The target is small ribosomal subunit protein bS6 from Ehrlichia ruminantium, or possibly one domain of it.

Target sequence: MPLYEFTFIAQQGLTQYELEGLVKGLSSLLTKNGAELLKYEYWGLLDFAYAIDKMNKGHYCMMYIRSSSTSMDEFKRKVRLNEDVLRFLCLKRDKLPEGDSLMVQASQA

Starting nanobody, numbered sequentially along the chain: QVQLVESGGGLVQPGGSLRLSCAASRSLSNDYLMGWYRQAPGKERESVASHLGSSNKGYADSVKGRFTISRDNAKNTVYLQMNSLKPEDTAVYYCTTRDPMTGVESWGQGTQVTVSS

Predicted starting complex, target first:
């Protein structure tokens, strides 16, 4: 089954608790469609190059997902409807990185 | 895409300091992931330091407390300040970026750091 790196930006006003809830909801959505969340990392509050919906910051989050392309397309469709997710980028990858990346941050609400 | 040029490498004695510079061919917004990797002879390349956003930084355990990554947007330059250098830090150091909109990664050609008496 293909491997995807899915990065997304959540709106800056989410508290840590609300962000954790968002992530749990996305993880549940993946498992319901037969996909598997292999890794999640919070990369911190990020300044944008451009304003997104009049916001200039957002919570940058990363997921590695094992999924069929069909399940991934359905996941992306549902994420597009989520008002707390401002933007995402989904890249097909060949392998899961070992260990945590250097960008892992403690949650800061 | 973005071109990166590293400089500041050289030969230094153990306990010494060096500052690496990575000049980007154009201005990069704070949402570019900037990083330093290194590769010693006969070893795999490893991540050393990363910088994202205005203040989010990460370091490999082997360099924590000794290395500092920083960014000067006015000069389109990312720095790696390396203090208390050890022979184990000997490697070619590479600067990297990742575009937040496309995921495209760019790498410099590397700068040699040698820590030897």
């Amino acid at each position: 089954m293909p491997l995807y790196e899915f990065t997304f930006i959540a709106q800056q006003g989410l508290t840590q608790y609300e962000l954790e809830g968002l992530v749990k909801g996305l993880s549940s959505l993946l498992t319901k469609n037969g996909a598997e969340l292999l890794k999640y990392e919070y990369w911190g509050l990020l300044d944008f190059a451009y304003a997104i919906d009049k916001m200039n910051k957002g919570h940058y989050c990363m997921m590695y997902i094992r999924s069929s392309s069909t399940s991934m397309d359905e996941f992306k469709r549902k994420v597009r409807l989520n008002e707390d997710v401002l933007r995402f980028l989904c890249l097909k990858r060949d392998k899961l990185p070992e260990g945590d990346s250097l960008m892992v941050q403690a949650s800061q609400a | 895409q973005v071109q990166l040029v590293e400089s500041g490498g050289g030969l230094v004695q153990p306990g010494g300091s060096l500052r690496l510079s990575c000049a980007a061919s154009r201005s990069l917004s704070n949402d570019y992931l900037m990083g330093w990797y290194r590769q010693a002879p006969g070893k795999e390349r490893e991540s050393v330091a990363s910088h994202l956003g205005s203040s989010n930084k990460g370091y490999a355990d082997s360099v924590k407390g000794r290395f500092t990554i920083s960014r000067d947007n006015a000069k389109n330059t990312v720095y790696l300040q390396m203090n208390s250098l050890k022979p184990e830090d000997t490697a070619v150091y590479y600067c990297t970026t990742r575009d937040p909109m496309t995921g495209v990664e760019s790498w410099g050609q590397g700068t040699q750091v040698t820590v030897s008496s």

All structures and binding effects described here were inferred by computation, not observed in experiments.

## Design 1: Leu52→Ile

Leu52→Ile, in the binder's CDR2, was predicted to be deleterious. In the parent, the best design so far, Leu52 packed against the target's Trp43, Leu46, Tyr60 and Met103. The mutant could not be placed reliably. Isoleucine is equally hydrophobic but branches nearer the backbone, which suggested that this patch was sensitive to shape.

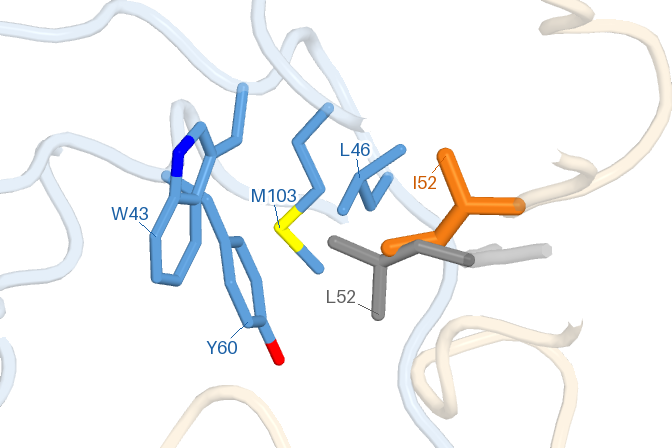
Leu52→Ile beside target Trp43, Leu46, Tyr60 and Met103, with the old side chain gray, the new one orange and target residues blue. In every panel, a dashed line is a polar contact in that particular model; the description keeps to bonds found in a majority of the models.

## Design 2: Asn30→Ser and Gly53→Leu

Asn30→Ser in CDR1 with Gly53→Leu in CDR2 gave a poorer predicted binder. The original residues only grazed the target's Asp47 and Leu46, respectively, and the mutant had no dependable binding mode. Leucine may have crowded a spot suited to glycine, but the two effects could not be separated.

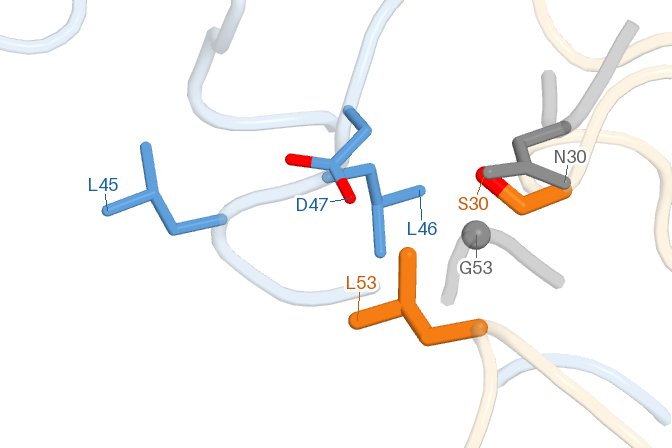
Gly53→Leu and Asn30→Ser near target Leu45, Leu46 and Asp47.

## Design 3: Thr102→Tyr

Thr102→Tyr, in CDR3, was predicted to be neutral. Threonine had brushed the target's Leu89 and Leu91, while the larger tyrosine found no lasting contact. Binder Asn56 also lost its hydrogen bond to the backbone of target Trp43. The ring offered no evident advantage and was not kept.

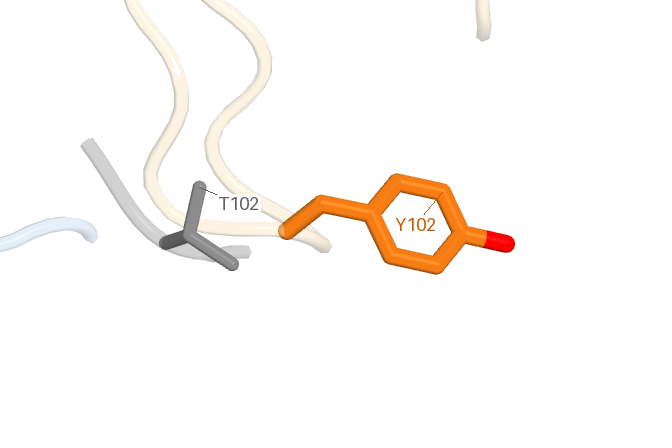
Thr102→Tyr, with the old binder overlaid on the new pose and no target residue near enough to draw.

## Design 4: Asp31→Asn and Thr102→Ser

Together, Asp31→Asn in CDR1 and Thr102→Ser in CDR3 were expected to hurt. Asp31 had hydrogen-bonded to the backbone of target Ala49, whereas Thr102 lay at the fringe of the interface. The mutant's placement was uncertain, and since asparagine can also form hydrogen bonds, the old contacts offered no clear explanation.

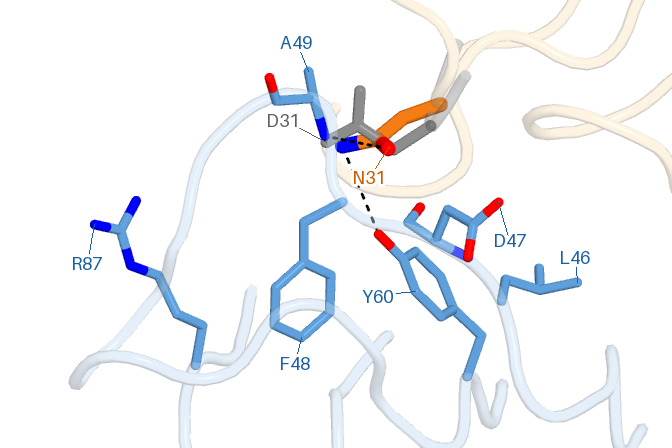
Asp31→Asn among target residues including Asp47, Phe48, Ala49 and Arg87.

## Design 5: Ser50→Ala

Ser50→Ala, in CDR2, brought a predicted gain. Both residues packed against Leu102 and Met103 in a target helix, so the partners were unchanged. Burying a hydroxyl against nonpolar side chains costs it favorable contacts with water, and alanine probably avoided that penalty. This design became the parent.

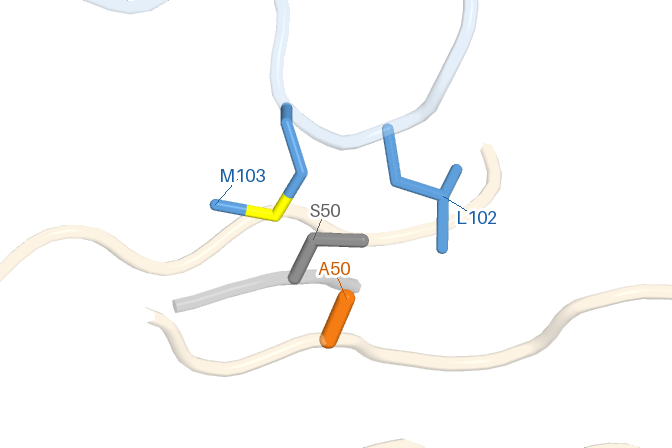
Ser50→Ala against target Leu102 and Met103.

## Design 6: Ala50→Val and Pro100→Ile

Ala50→Val combined with Pro100→Ile in CDR3 was predicted to be beneficial. Valine presented more nonpolar surface to the target's Leu102 and Met103. Where proline had only skimmed target Leu89, isoleucine packed against target Tyr60.

Elsewhere, binder Asp31 gave up a salt bridge with target Arg87 but gained packing and a backbone hydrogen bond at target Ala49, and binder Met101 reached target Phe48. Better hydrophobic packing at either mutated position could explain the result. Both mutations were carried forward.

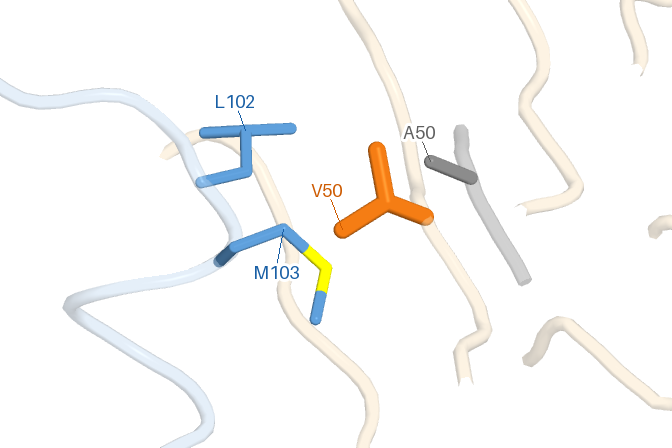
Ala50→Val against target Leu102 and Met103.

## Design 7: Asn56→Glu

With Asn56→Glu in CDR2, the design was much less likely to bind, by the model. Asn56 had hydrogen-bonded to the backbone of target Trp43 and packed against target Leu46. No convincing complex emerged with glutamate. Its longer, charged side chain cannot donate a hydrogen bond and may have been poorly suited to this partly hydrophobic spot.

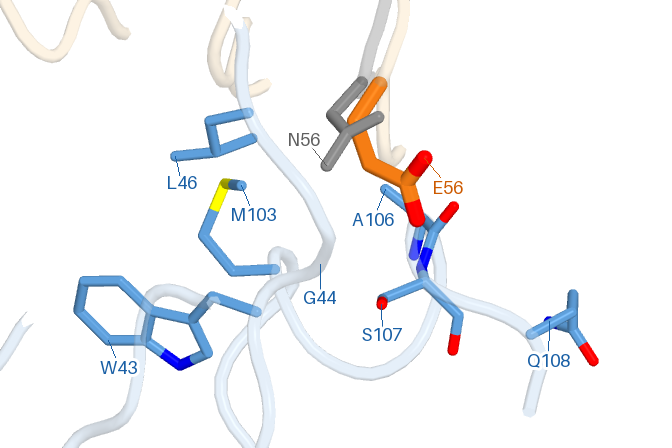
Asn56→Glu overlaid on the parent's pose, near target Trp43, Leu46, Met103 and Ala106.

## Design 8: Asn56→Gly and Arg98→Tyr

Pairing Asn56→Gly with Arg98→Tyr in CDR3 caused a large predicted loss. Glycine removed the side chain that had lain by the target's Trp43 and Leu46, and tyrosine could not reproduce Arg98's salt bridge with target Glu5. Arg98 had also sat near the like-charged target Arg93, but any relief from that repulsion was apparently outweighed. The mutant lacked a credible pose, and either mutation could have been responsible.

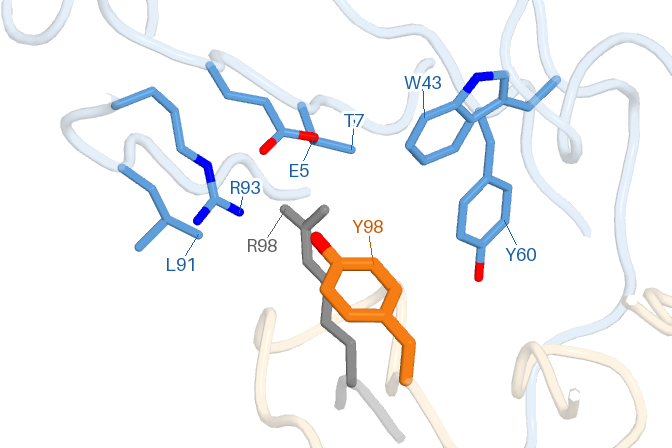
Arg98→Tyr near target Glu5, Leu91 and Arg93.

## Design 9: Asp31→Ile and Met34→Ala

Asp31→Ile and Met34→Ala, both in CDR1, produced a better predicted binder. Asp31's packing and hydrogen bond at target Ala49 disappeared, and neither Ile31 nor either residue at position 34 held a stable target contact.

The new contacts came from neighbors: binder Asn30 packed against target Tyr50, and binder Tyr32 against target Thr7 and Tyr60. Meanwhile, binder Leu52 and Ile100 left Tyr60, and binder Met101 left target Phe48. The pair may have acted indirectly, letting CDR1 settle differently on the target. Both mutations entered the new parent.

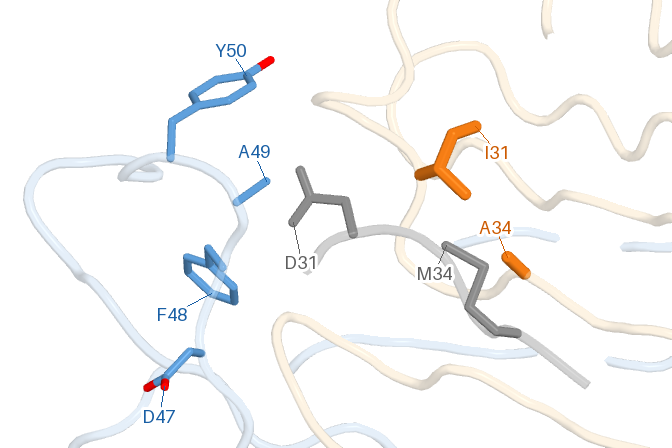
Asp31→Ile and Met34→Ala, with target Asp47, Phe48, Ala49 and Tyr50.

## Design 10: Ser54→Tyr and Glu105→Asp

Ser54→Tyr in CDR2 plus Glu105→Asp in CDR3 was predicted to be strongly deleterious. Serine's hydrogen bond to target Asp47 gave way to glancing tyrosine contacts with target Asp47, Phe48 and Ala49. Aspartate preserved Glu105's salt bridge with target Arg93 but, being shorter, lost the packing against target Leu91. Binder Tyr32 also came away from target Leu89. Keeping the charge pair was evidently not enough to offset these changes.

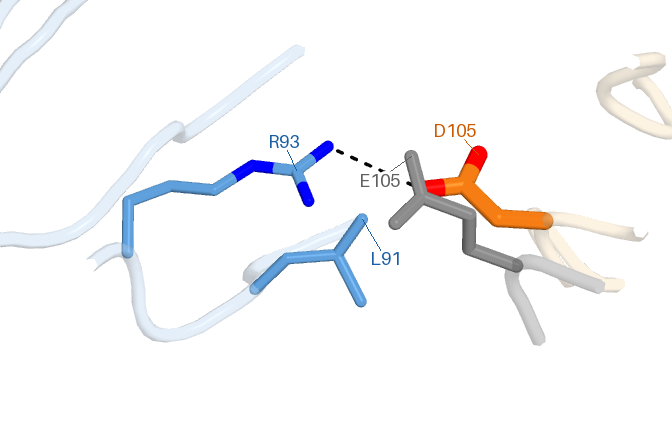
Glu105→Asp beside target Leu91 and Arg93.

## Design 11: Asn56→Asp

Asn56→Asp was expected to hurt badly. In this parent, Asn56 packed against target Ala106 and hydrogen-bonded to its backbone. Aspartate kept the packing but not the bond. Binder Tyr59 also lost its backbone hydrogen bond to target Gln105, and binder Arg98 its packing against target Leu91. Because aspartate matches asparagine in size, this result, like that for glutamate, suggested a need for a neutral hydrogen-bond donor.

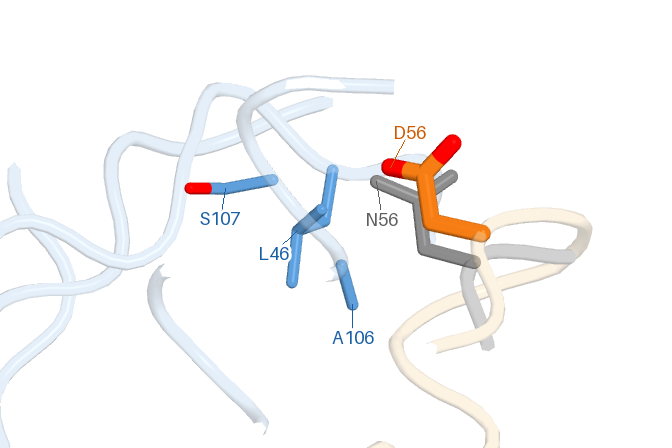
Asn56→Asp near target Leu46, Ala106 and Ser107.

## Design 12: Lys57→Tyr and Arg98→Glu

Combining Lys57→Tyr in CDR2 with Arg98→Glu gave a far poorer predicted binder. Lys57 had only brushed the target's Ala106 and Ala109, whereas Arg98 paired with target Glu5 and packed against target Leu89 and Leu91. The mutant could not be positioned with confidence. Placing a negative charge opposite Glu5 was the likelier cause, though it was not tested alone.

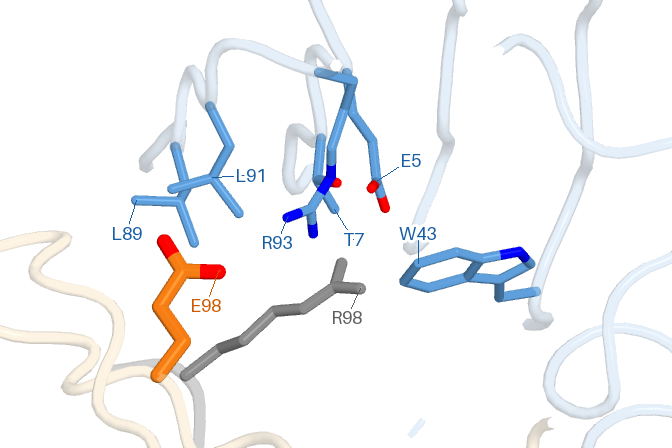
Arg98→Glu overlaid on the parent's pose, near target Glu5, Leu89, Leu91 and Arg93.

## Design 13: Val50→Phe and Lys57→Met

A large predicted loss followed Val50→Phe with Lys57→Met. Phenylalanine still packed against the target's Leu102 and Met103, and methionine grazed target Ala106 while losing lysine's faint contact with target Ala109. Such similar contacts did little to explain the outcome. The ring may have been too bulky, or the lysine may have mattered more than its contacts implied.

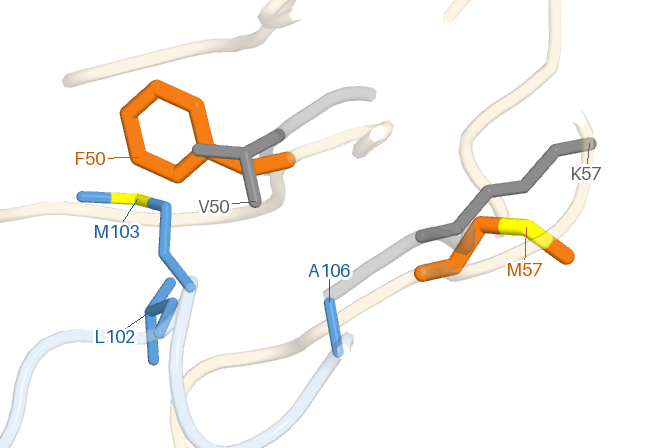
Val50→Phe and Lys57→Met beside target Leu102, Met103 and Ala106.

## Design 14: Leu52→Gln and Asp99→Glu

Leu52→Gln with Asp99→Glu in CDR3 left the design far less likely to bind, by the model. Leu52 had nestled among the target's Trp43, Leu46, Met103 and Ala106, while Asp99 had no persistent target contact. No reliable pose was found. A polar amide in that hydrophobic cluster was a plausible cause, although Glu99 could also have disturbed its own loop.

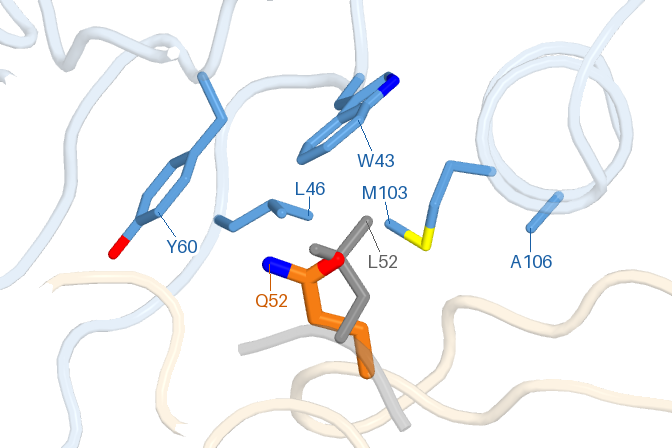
Leu52→Gln among target Trp43, Leu46, Tyr60, Met103 and Ala106.

## Design 15: Leu52→Ile and Asn56→Phe

Leu52→Ile alongside Asn56→Phe was predicted to be highly deleterious. Isoleucine retained the target's Leu46 and Met103 and gained Tyr60, but lost Trp43 and Ala106. Phenylalanine packed against target Leu46, Ala106 and Ser107, without asparagine's hydrogen bond. Binder Leu33 picked up target Trp43, while binder Tyr59 lost its bond to target Gln105. The added hydrophobic contacts apparently could not make up for the altered fit and missing hydrogen bonds.

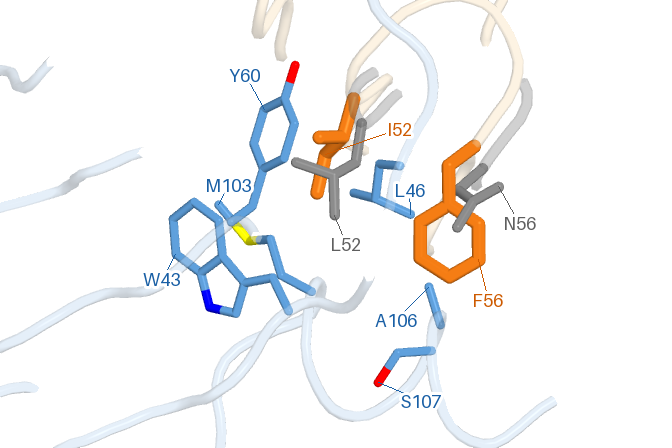
Leu52→Ile and Asn56→Phe with target Trp43, Leu46, Tyr60, Met103, Ala106 and Ser107.

## Design 16: Leu52→Val and Ile100→Val

Leu52→Val and Ile100→Val were together expected to hurt considerably. Val52 reached the target's Leu46 and Met103 but no longer Trp43 or Ala106. Val100 kept the target's Ile9 and Arg87 but lost Phe88, and binder Tyr32 lost target Thr7. Each mutation removed just one carbon, so the result suggested that reach mattered as well as hydrophobicity.

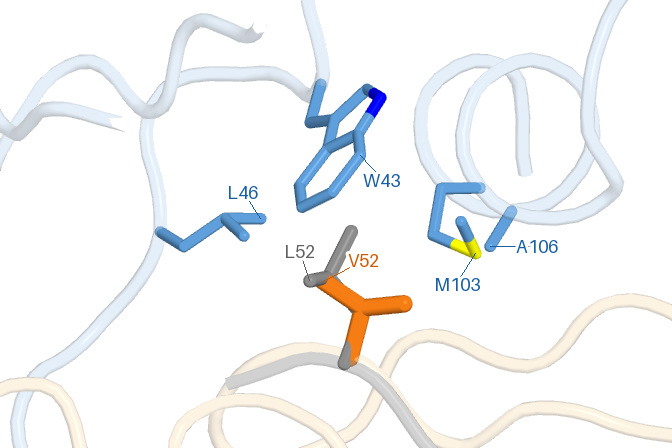
Leu52→Val beside target Trp43, Leu46, Met103 and Ala106.

## Design 17: Val50→Ser

Reverting position 50 with Val50→Ser led to a steep predicted loss. Valine had packed against the target's Leu102 and Met103, and with serine the complex could not be modelled convincingly. This single mutation supported the inference from design 5 that a nonpolar side chain suited this helix face better than a hydroxyl.

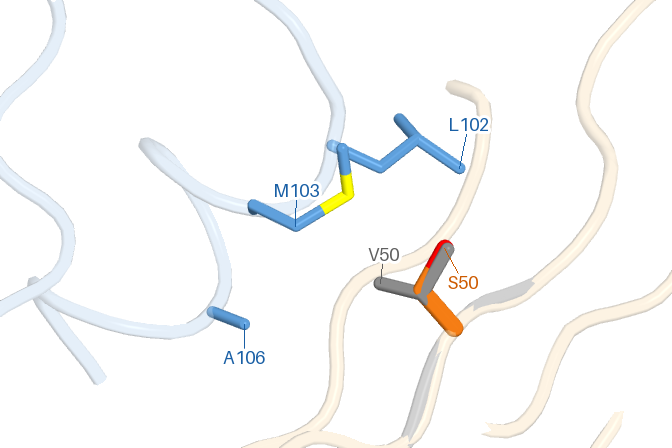
Val50→Ser overlaid on the parent's pose, near target Leu102, Met103 and Ala106.

## Design 18: Val50→Ser and Lys57→Ala

Val50→Ser together with Lys57→Ala also made a much poorer predicted binder. Serine touched target Leu102 but not Met103, and alanine only skimmed target Ala106. Binder Tyr32 lost the target's Thr7 and Leu89, and binder Leu52 lost target Ala106, suggesting a broader loosening. Given design 17, the serine could have accounted for the result by itself.

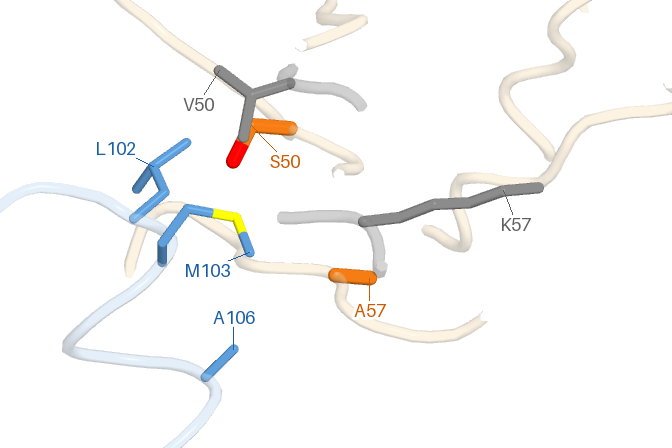
Val50→Ser and Lys57→Ala near target Leu102, Met103 and Ala106.

## Design 19: Leu52→Asn and Lys57→Tyr

Leu52→Asn with Lys57→Tyr was predicted to be severely deleterious. Leucine's packing against the target's Trp43, Leu46, Met103 and Ala106 had been far more substantial than lysine's peripheral contacts, and the mutant had no trustworthy pose. As with glutamine, a polar residue at position 52 probably suited the cluster poorly, though the tyrosine's share remained unknown.

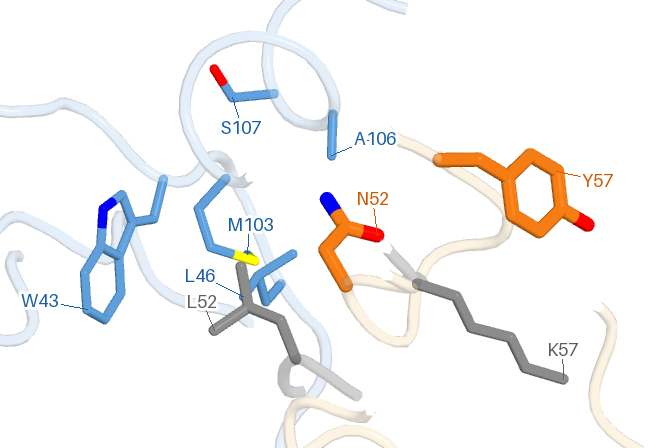
Leu52→Asn and Lys57→Tyr with target Trp43, Leu46, Met103, Ala106 and Ser107.

## The final design and the target's preferences

Design 9 was the best overall, carrying Asp31→Ile, Met34→Ala, Ser50→Val and Pro100→Ile. It was a far better predicted binder than the starting nanobody, although confidence in its modelled interface was only moderate.

Final sequence: QVQLVESGGGLVQPGGSLRLSCAASRSLSNIYLAGWYRQAPGKERESVAVHLGSSNKGYADSVKGRFTISRDNAKNTVYLQMNSLKPEDTAVYYCTTRDIMTGVESWGQGTQVTVSS

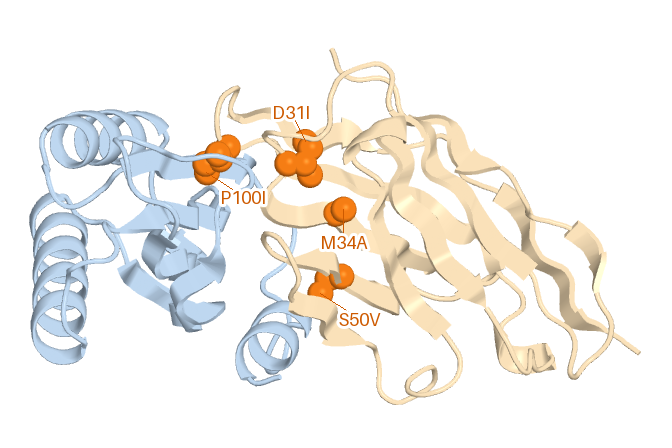
The final complex, with the target pale blue, the binder pale orange and side chains that differ from the start shown as orange spheres.

The predictions favored a closely fitted hydrophobic core. Binder position 50 preferred a compact nonpolar residue such as valine against the target's Leu102 and Met103, flanked by binder Leu33 and Ser47. Position 52 did best as leucine, reaching the target's Trp43, Leu46, Met103 and Ala106. On the target's strands, binder Ile100 covered Ile9, Arg87 and Phe88, and binder Tyr32 covered Thr7, Tyr60 and Leu89. Ile31 and Ala34 were favored as a pair, perhaps for their effect on CDR1.

Around this core, the predictions favored keeping specific polar partners. Binder Asn56 supplied a neutral amide to the backbone of target Ala106, while binder Ser54 bonded to target Asp47 and binder Asn30 to target Tyr50. Binder Arg98, Glu105 and Glu44 formed salt bridges with target Glu5, Arg93 and Lys95, respectively, although none was mutated on its own.

The clearest things to avoid, by the model, were serine at binder position 50, isoleucine at 52 and an acidic residue at 56. Paired mutations also argued, less directly, against an aromatic ring at 50 or 54, polar or smaller residues at 52, shorter side chains at 100 or 105, and giving up the positive charge at 98.